# Fitting a nanobody to the strand edges of ribosomal protein eL33

An exposed β-strand poses two chemical problems for a binder. Its backbone offers hydrogen bonds only to a chain lying in register beside it, and its side chains, some oily and some charged, need neighbours of suitable shape and polarity. The site studied here, on large ribosomal subunit protein eL33 from Thermoproteota, consisted mostly of strands near the two ends of the chain.

Target sequence: MAETQIKVYTGVILGYRRGSNTQYERQMLIRVDGINSRSEASRLIGWRVAYRDKKGRVFKGKIVRVHGNKGVVIAVFDPPLPGQAIGDNVYIYPKGVILEF

Starting nanobody: DVQLVESGGGLVQAGGSLRLSCAASGFTFSRYTMYWGRQAPGKGREWVSFISQGGAIRAYASSVKGRFTISRDNAKNTLYLQMNNLKPEDTALYYCAKGGTGFSWRDADSWGQGTQVTVSS

Co-folded model of the target and the binder:
Amino acid sequence: MAETQIKVYTGVILGYRRGSNTQYERQMLIRVDGINSRSEASRLIGWRVAYRDKKGRVFKGKIVRVHGNKGVVIAVFDPPLPGQAIGDNVYIYPKGVILEF
Amino acid sequence: DVQLVESGGGLVQAGGSLRLSCAASGFTFSRYTMYWGRQAPGKGREWVSFISQGGAIRAYASSVKGRFTISRDNAKNTLYLQMNNLKPEDTALYYCAKGGTGFSWRDADSWGQGTQVTVSS
Repeated sequence: MAETQIKVYTGVILGYRRGSNTQYERQMLIRVDGINSRSEASRLIGWRVAYRDKKGRVFKGKIVRVHGNKGVVIAVFDPPLPGQAIGDNVYIYPKGVILEF
Repeated sequence: DVQLVESGGGLVQAGGSLRLSCAASGFTFSRYTMYWGRQAPGKGREWVSFISQGGAIRAYASSVKGRFTISRDNAKNTLYLQMNNLKPEDTALYYCAKGGTGFSWRDADSWGQGTQVTVSS
């Protein structure tokens, strides 16, 4: 009954992850729509993220951590996202789901 | 009075193809995500595929990768599933489901009765 579900969240790229004087260029903060707690967000660790730019280029990433308590996660992208992706939408989907654009 | 009516099922030999249709009425079809699911005898329901409101985003279970293609025609209020290279394990009752205005499975709220697909070896 708890079959693997096709579920796709949307989210917004908030910015690069930063330390004191370090920017982690491959790591992005993402606010996931409909996820409002650390507990909910932690279920998304291991999920995949896709960003499609205006030219149709697709960038893929993986959620590796929860950030804070309000449904923000950290995703690693390879290749890194360009800075113009900040403020744009992404799609978040489970491992084992094949997403096409 | 949402209605979802599936058609196109039947008996087909392994390796064959079928195209399923889902005729939708009673709601503004283009505003909602849509799903195909299936249920084999003695098993729970399994999601097969998903398509966004405009058709730009499509998702598939890994078990059907490269064999099944979801599409929609918003002008005809119709959802499709093209099934190629069918295998006996694809035998199931196939049904479409109306999603929500977002991308969340939990928003699915209406289901068709389904169309039977039987794949013989």

Nothing here was measured: the structures and effects on binding are a prediction model's guesses, though presumably sensible ones. Residues are numbered sequentially along each chain, not by an antibody scheme.

In the starting design, binder R58, Y60 and S62, in and just beyond CDR2, formed backbone hydrogen bonds with target E100, I98 and G96, respectively. In CDR3, F103 paired likewise with target V8, while binder W47 and F50 rested against target I6. Each mutant was made from the best design so far and compared with it.

## The hydrophobic patch and the CDR3 strand

I57L, in CDR2, was predicted to improve binding greatly. Both side chains lay against target Y91, L99 and F101, so the contacts alone did not explain the gain. Leucine branches farther from the backbone than isoleucine and may have fitted this hydrophobic patch more comfortably. The mutation was carried forward.

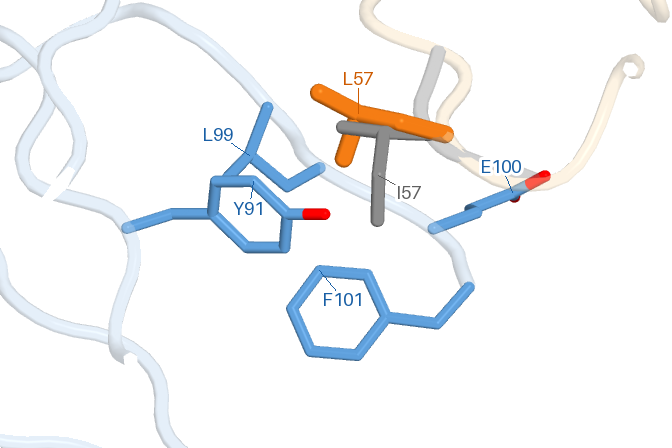
I57L beside target Y91, L99, E100 and F101, with the old side chain gray, the new one orange and target residues blue. Only one of the repeated predictions is pictured each time, with dashes for its possible hydrogen bonds; the text goes by what most predictions agree on, which may be fewer bonds.

With F103Y and S104D, in CDR3, predicted affinity was much higher. Y103 kept the backbone bond and packing with target V8 but no longer leaned on target Y91. D104 touched target K7, as serine had, and added a salt bridge to it; binder F50 also gained contact with target I6. The charge pair was a plausible cause, although this mutant could not separate the two mutations. Both were kept.

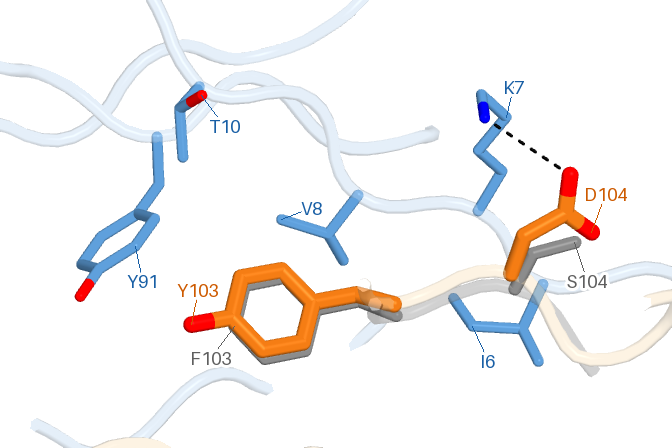
F103Y and S104D with target I6, K7, V8, T10 and Y91.

Predicted binding was improved by W105F and A108V, also in CDR3. F105 preserved tryptophan's backbone bond and packing with target I6 and also met target Q5, with which binder R106 lost contact. Neither residue at 108 touched the target consistently. The smaller ring may have sat better along the strand, but an indirect effect of valine was also possible. This mutant became the best design so far.

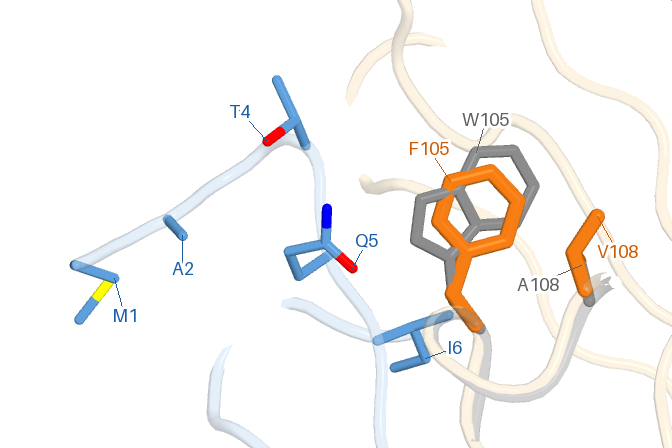
W105F and A108V, shown with target M1, A2, T4, Q5 and I6.

## Side chains along the paired strands

The CDR2 mutations F50Y and R58P were predicted to impair binding severely. F50 had contacted target I6 and V8, and R58 had held target E100 through both a backbone bond and a salt bridge. The mutant could not be placed reliably on the target. Proline lacks an amide hydrogen and a charge, while tyrosine brings a hydroxyl to a nonpolar contact, so either might have been responsible.

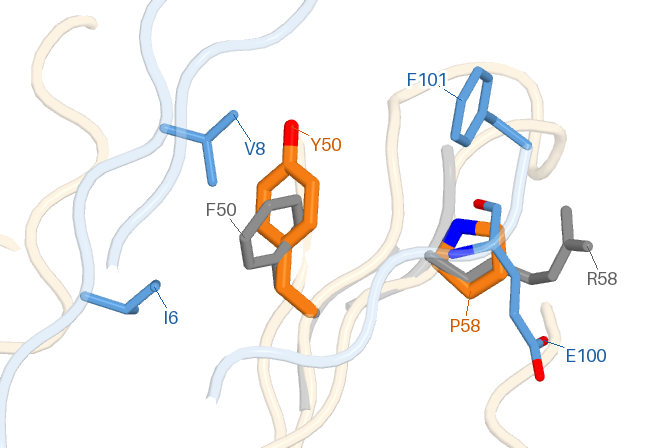
R58P and F50Y laid onto the earlier design's pose, near target I6, V8, E100 and F101.

L57R with Y103I gave much lower predicted affinity, and the modelled complex was uncertain. Arginine would have put a charge where leucine covered target Y91, L99 and F101. Isoleucine would have replaced the flat ring beside target V8 with a branched side chain.

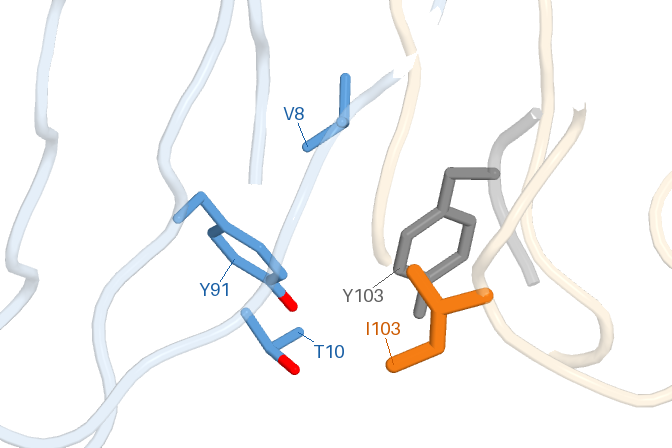
Y103I superimposed on the earlier design's pose, with target V8, T10 and Y91.

Together, D104E and F105N were predicted to be very harmful. No dependable binding geometry emerged. Glutamate retained the charge that had paired with target K7, though on a longer arm, and asparagine removed the ring that had covered target Q5 and I6. A negative charge at 104 was apparently not sufficient by itself.

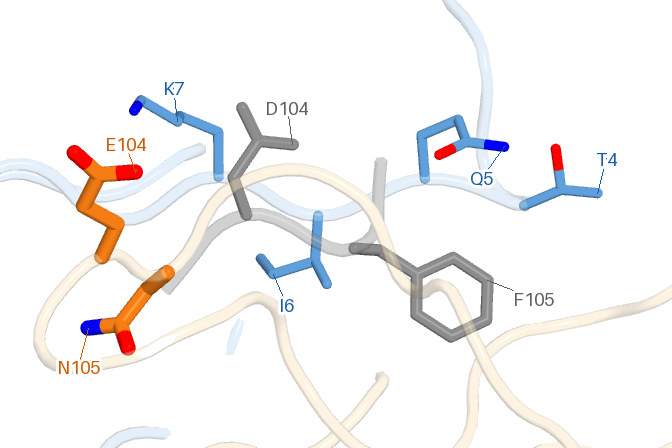
F105N and D104E laid onto the earlier design's pose, beside target T4, Q5, I6 and K7.

Predicted binding was sharply reduced by L57G with Y103I, and the nanobody's position was left in doubt. Glycine offered the target's hydrophobic patch no side chain, and the ring beside target V8 was again absent. Because Y103I had both times accompanied a mutation at 57, its own cost was unknown.

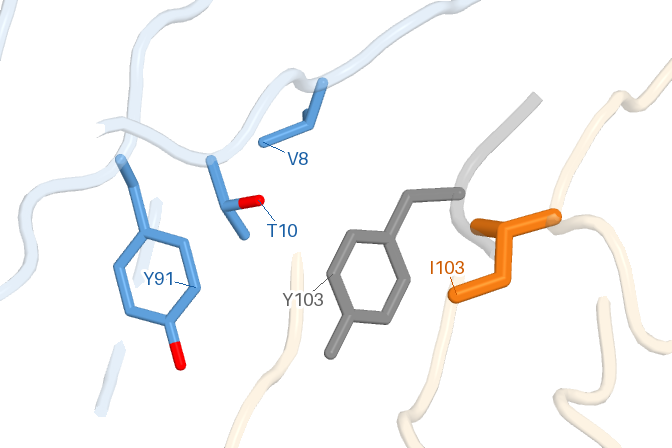
Y103I placed on the earlier design's pose, next to target V8, T10 and Y91.

A56R in CDR2, combined with Y103F, left predicted binding essentially unchanged. Alanine had only grazed target E100 and F101; arginine lay against F101 but approached the like charge of target R52. F103 kept the backbone bond to target V8 and regained contact with target Y91. Unless opposing effects cancelled, the tyrosine hydroxyl mattered little, which pointed to S104D as the source of the earlier gain. Neither mutation was adopted.

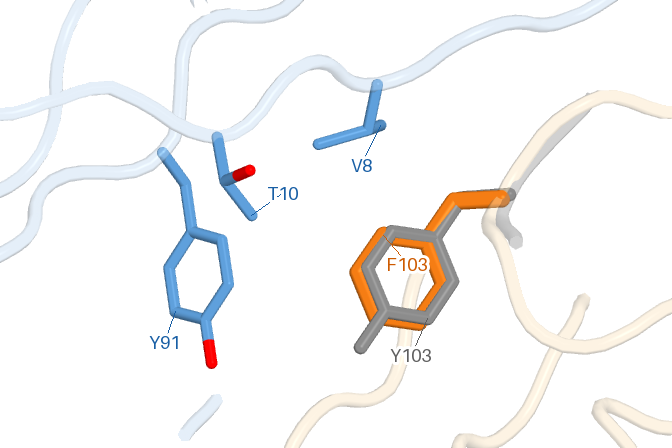
Y103F with target V8, T10 and Y91.

For F50W with L57G, predicted affinity was far lower, and no trustworthy arrangement of the two proteins was found. Tryptophan may have crowded target I6 and V8, where F50 had fitted, and glycine may have left target Y91, L99 and F101 uncovered.

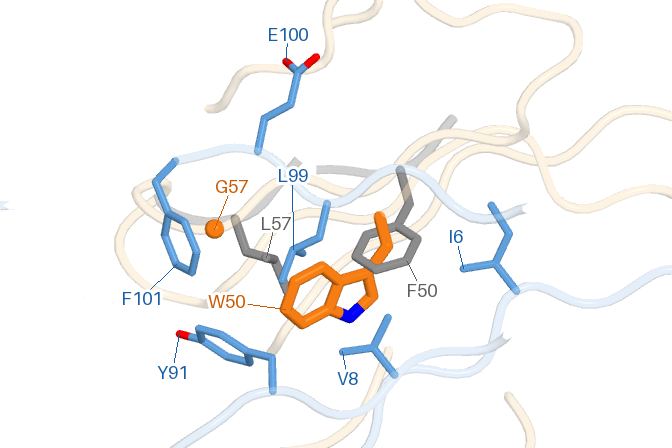
F50W and L57G with target I6, V8, Y91, L99, E100 and F101.

## Charged positions and the rim

A56D was predicted to be harmless, though it offered no clear gain and was not kept. Like alanine, aspartate only brushed target E100 and F101, and it formed no salt bridge with nearby target R52. Binder R58 gained a hydrogen bond to the backbone of target F101, and binder S62 paired with target G96, without evident benefit.

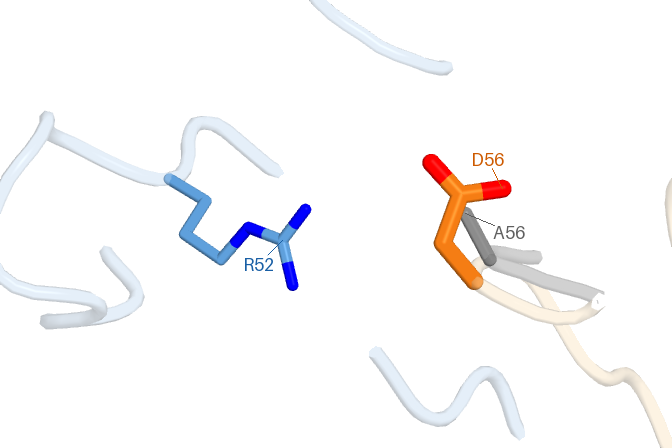
A56D and target R52.

D104Q strongly reduced predicted binding. Aspartate had lain against target K7 in a salt bridge, whereas neutral glutamine merely skimmed target K7, V8 and Y9. Binder F105 also lost contact with target Q5, and gains at target T10, G96 and F101 did not compensate. This single mutation gave the most direct evidence that the charge pair mattered.

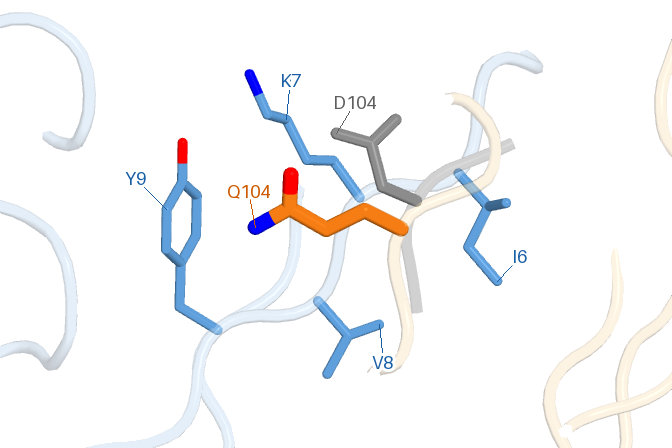
D104Q beside target I6, K7, V8 and Y9.

The mutant carrying Y103F and D104K had much lower predicted affinity and no well-defined placement. Since phenylalanine had already been tolerated beside target V8, suspicion fell on the lysine, which would have turned attraction to target K7 into repulsion.

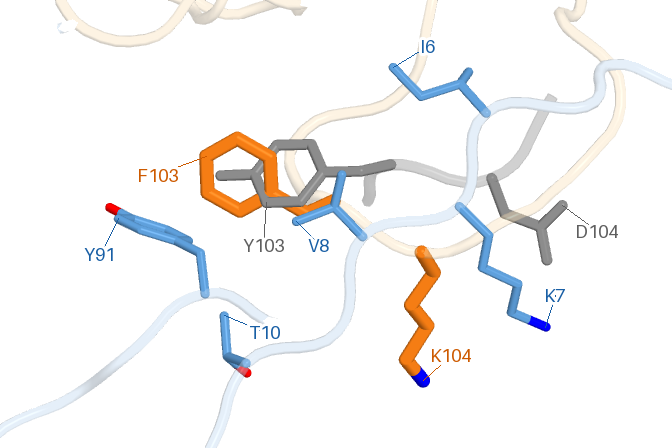
Y103F and D104K with target I6, K7, V8, T10 and Y91.

Predicted binding was about the same after R31S, in CDR1, and A56S. Position 31 made no lasting target contact before or after, and S56 stayed at the fringe of target E100 and F101. Binder R58 again gained a bond to the backbone of target F101. Both mutated positions seemed peripheral, and the best design so far was retained.

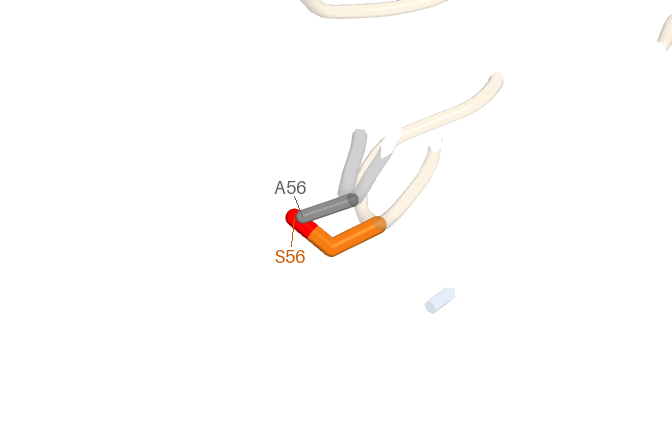
A56S, with no target residue close enough to be drawn.

## In and around the strand contacts

Y35N in CDR1 and A59Y in CDR2 were together predicted to be very harmful. Y35 had only lightly touched target I6, as A59 had target V97, I98 and L99, and the mutant gave no reliable complex. Such slight contacts explained little. A bulky ring between binder R58 and Y60 might have disturbed their strand pairing, or Y35 might have supported the nanobody's own binding surface.

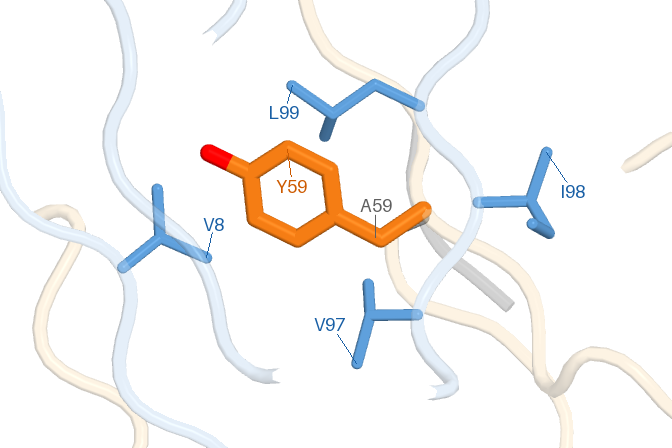
A59Y with target V8, V97, I98 and L99.

A56N with F105L lowered predicted affinity. N56 remained marginal to target E100 and F101. L105 kept the backbone bond and packing with target I6 but touched target M1 instead of Q5, and binder W47 lost target Q5 as well. Given the tolerance of position 56, loss of the aromatic ring was the likelier cause.

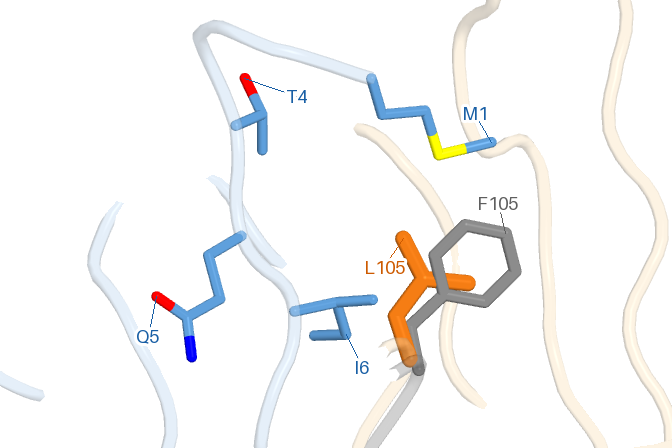
F105L beside target M1, T4, Q5 and I6.

R58T and D104G were predicted to impair binding greatly. Between them they removed the charges that had bridged to target E100 and K7, and glycine may also have loosened the CDR3 strand. The resulting complex was too uncertain to interpret.

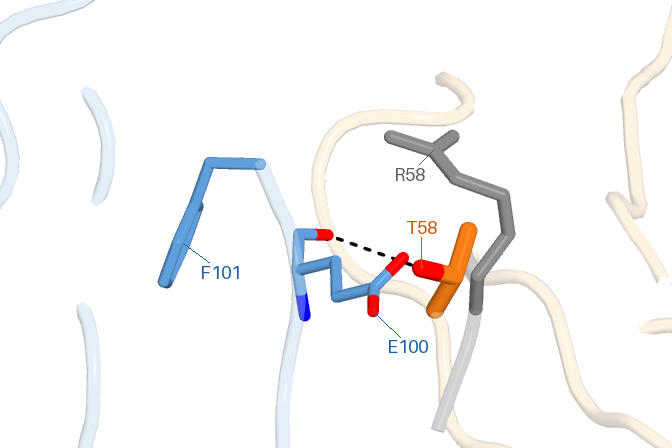
R58T with target E100 and F101.

With R58K and Y103S, predicted binding was much reduced, and the nanobody found no convincing position. Lysine preserved the charge facing target E100 but lacked arginine's reach and broad hydrogen-bonding group. Serine left little to pack against target V8. Either loss could have contributed.

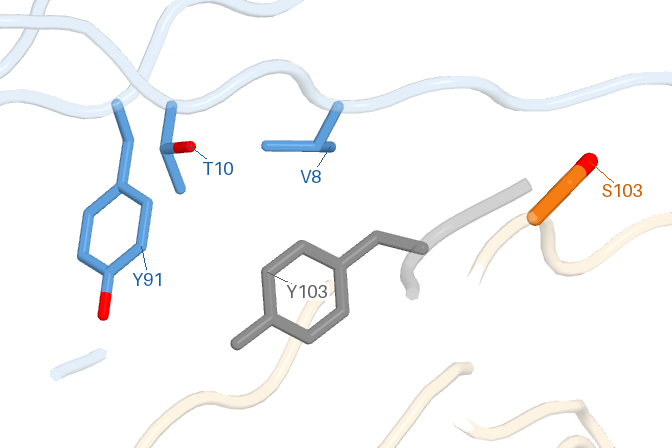
Y103S laid onto the earlier design's pose, near target V8, T10 and Y91.

Y35R with the CDR3 mutation R106H gave far lower predicted affinity. R35 lost tyrosine's light touch on target I6, while H106 settled against that residue, whereas R106 had only grazed target Q5. Despite some new contacts elsewhere, binder F50 came away from target I6 and V8, and binder W47 from target Q5. One reading was that a charge at 35 had disrupted this aromatic surface, although histidine could have shared the blame.

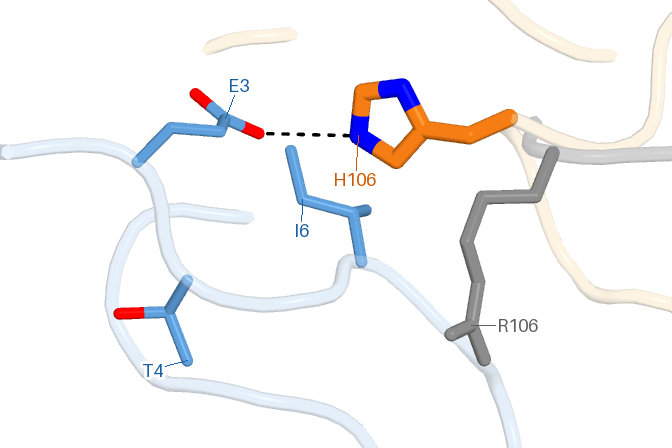
R106H with target E3, T4 and I6, the old binder laid onto the new pose.

L57H, on its own, was predicted to be highly harmful. Leucine had covered target Y91, L99 and F101, but with histidine no credible complex was obtained. A flat, polar ring presumably suited that oily patch poorly, in keeping with the mutants that had carried arginine or glycine there.

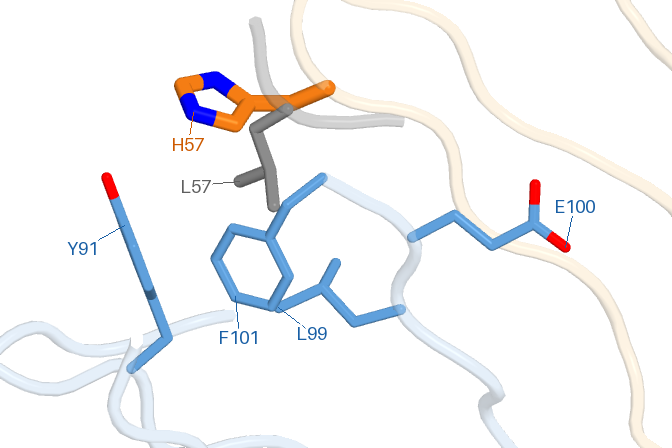
L57H with target Y91, L99, E100 and F101.

## The interface as a whole

The best design overall carried I57L, F103Y, S104D, W105F and A108V. Its predicted affinity was much higher than that of the starting nanobody, and its interface was modelled with confidence.

Its sequence: DVQLVESGGGLVQAGGSLRLSCAASGFTFSRYTMYWGRQAPGKGREWVSFISQGGALRAYASSVKGRFTISRDNAKNTLYLQMNNLKPEDTALYYCAKGGTGYDFRDVDSWGQGTQVTVSS

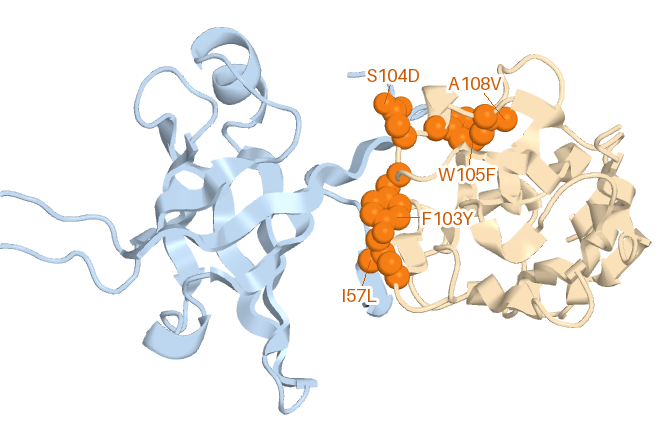
The whole complex, with the target pale blue, the binder pale orange and side chains that differ from the start as orange spheres.

The predictions favored a binder that paired its backbone with both target segments: R58 and Y60 with target E100 and I98, and Y103 and F105 with target V8 and I6. Binder W47 and F50 added aromatic packing around target I6, while framework E46 and K65 rested on target T4 and I98.

The clearest side-chain preferences were leucine at 57, against target Y91, L99 and F101, and aspartate at 104, opposite target K7. Double mutants suggested, less firmly, arginine at 58 for target E100, tyrosine or phenylalanine at 103, and phenylalanine at 105. Position 56 accepted varied side chains, and 31 accepted serine.

The predictions disfavored a polar or absent side chain at 57 and a neutral or positive one at 104. They also argued, from paired mutations only, against removing the rings at 103 and 105, enlarging F50 or A59, or replacing Y35, even though those last two binder residues scarcely touched the target.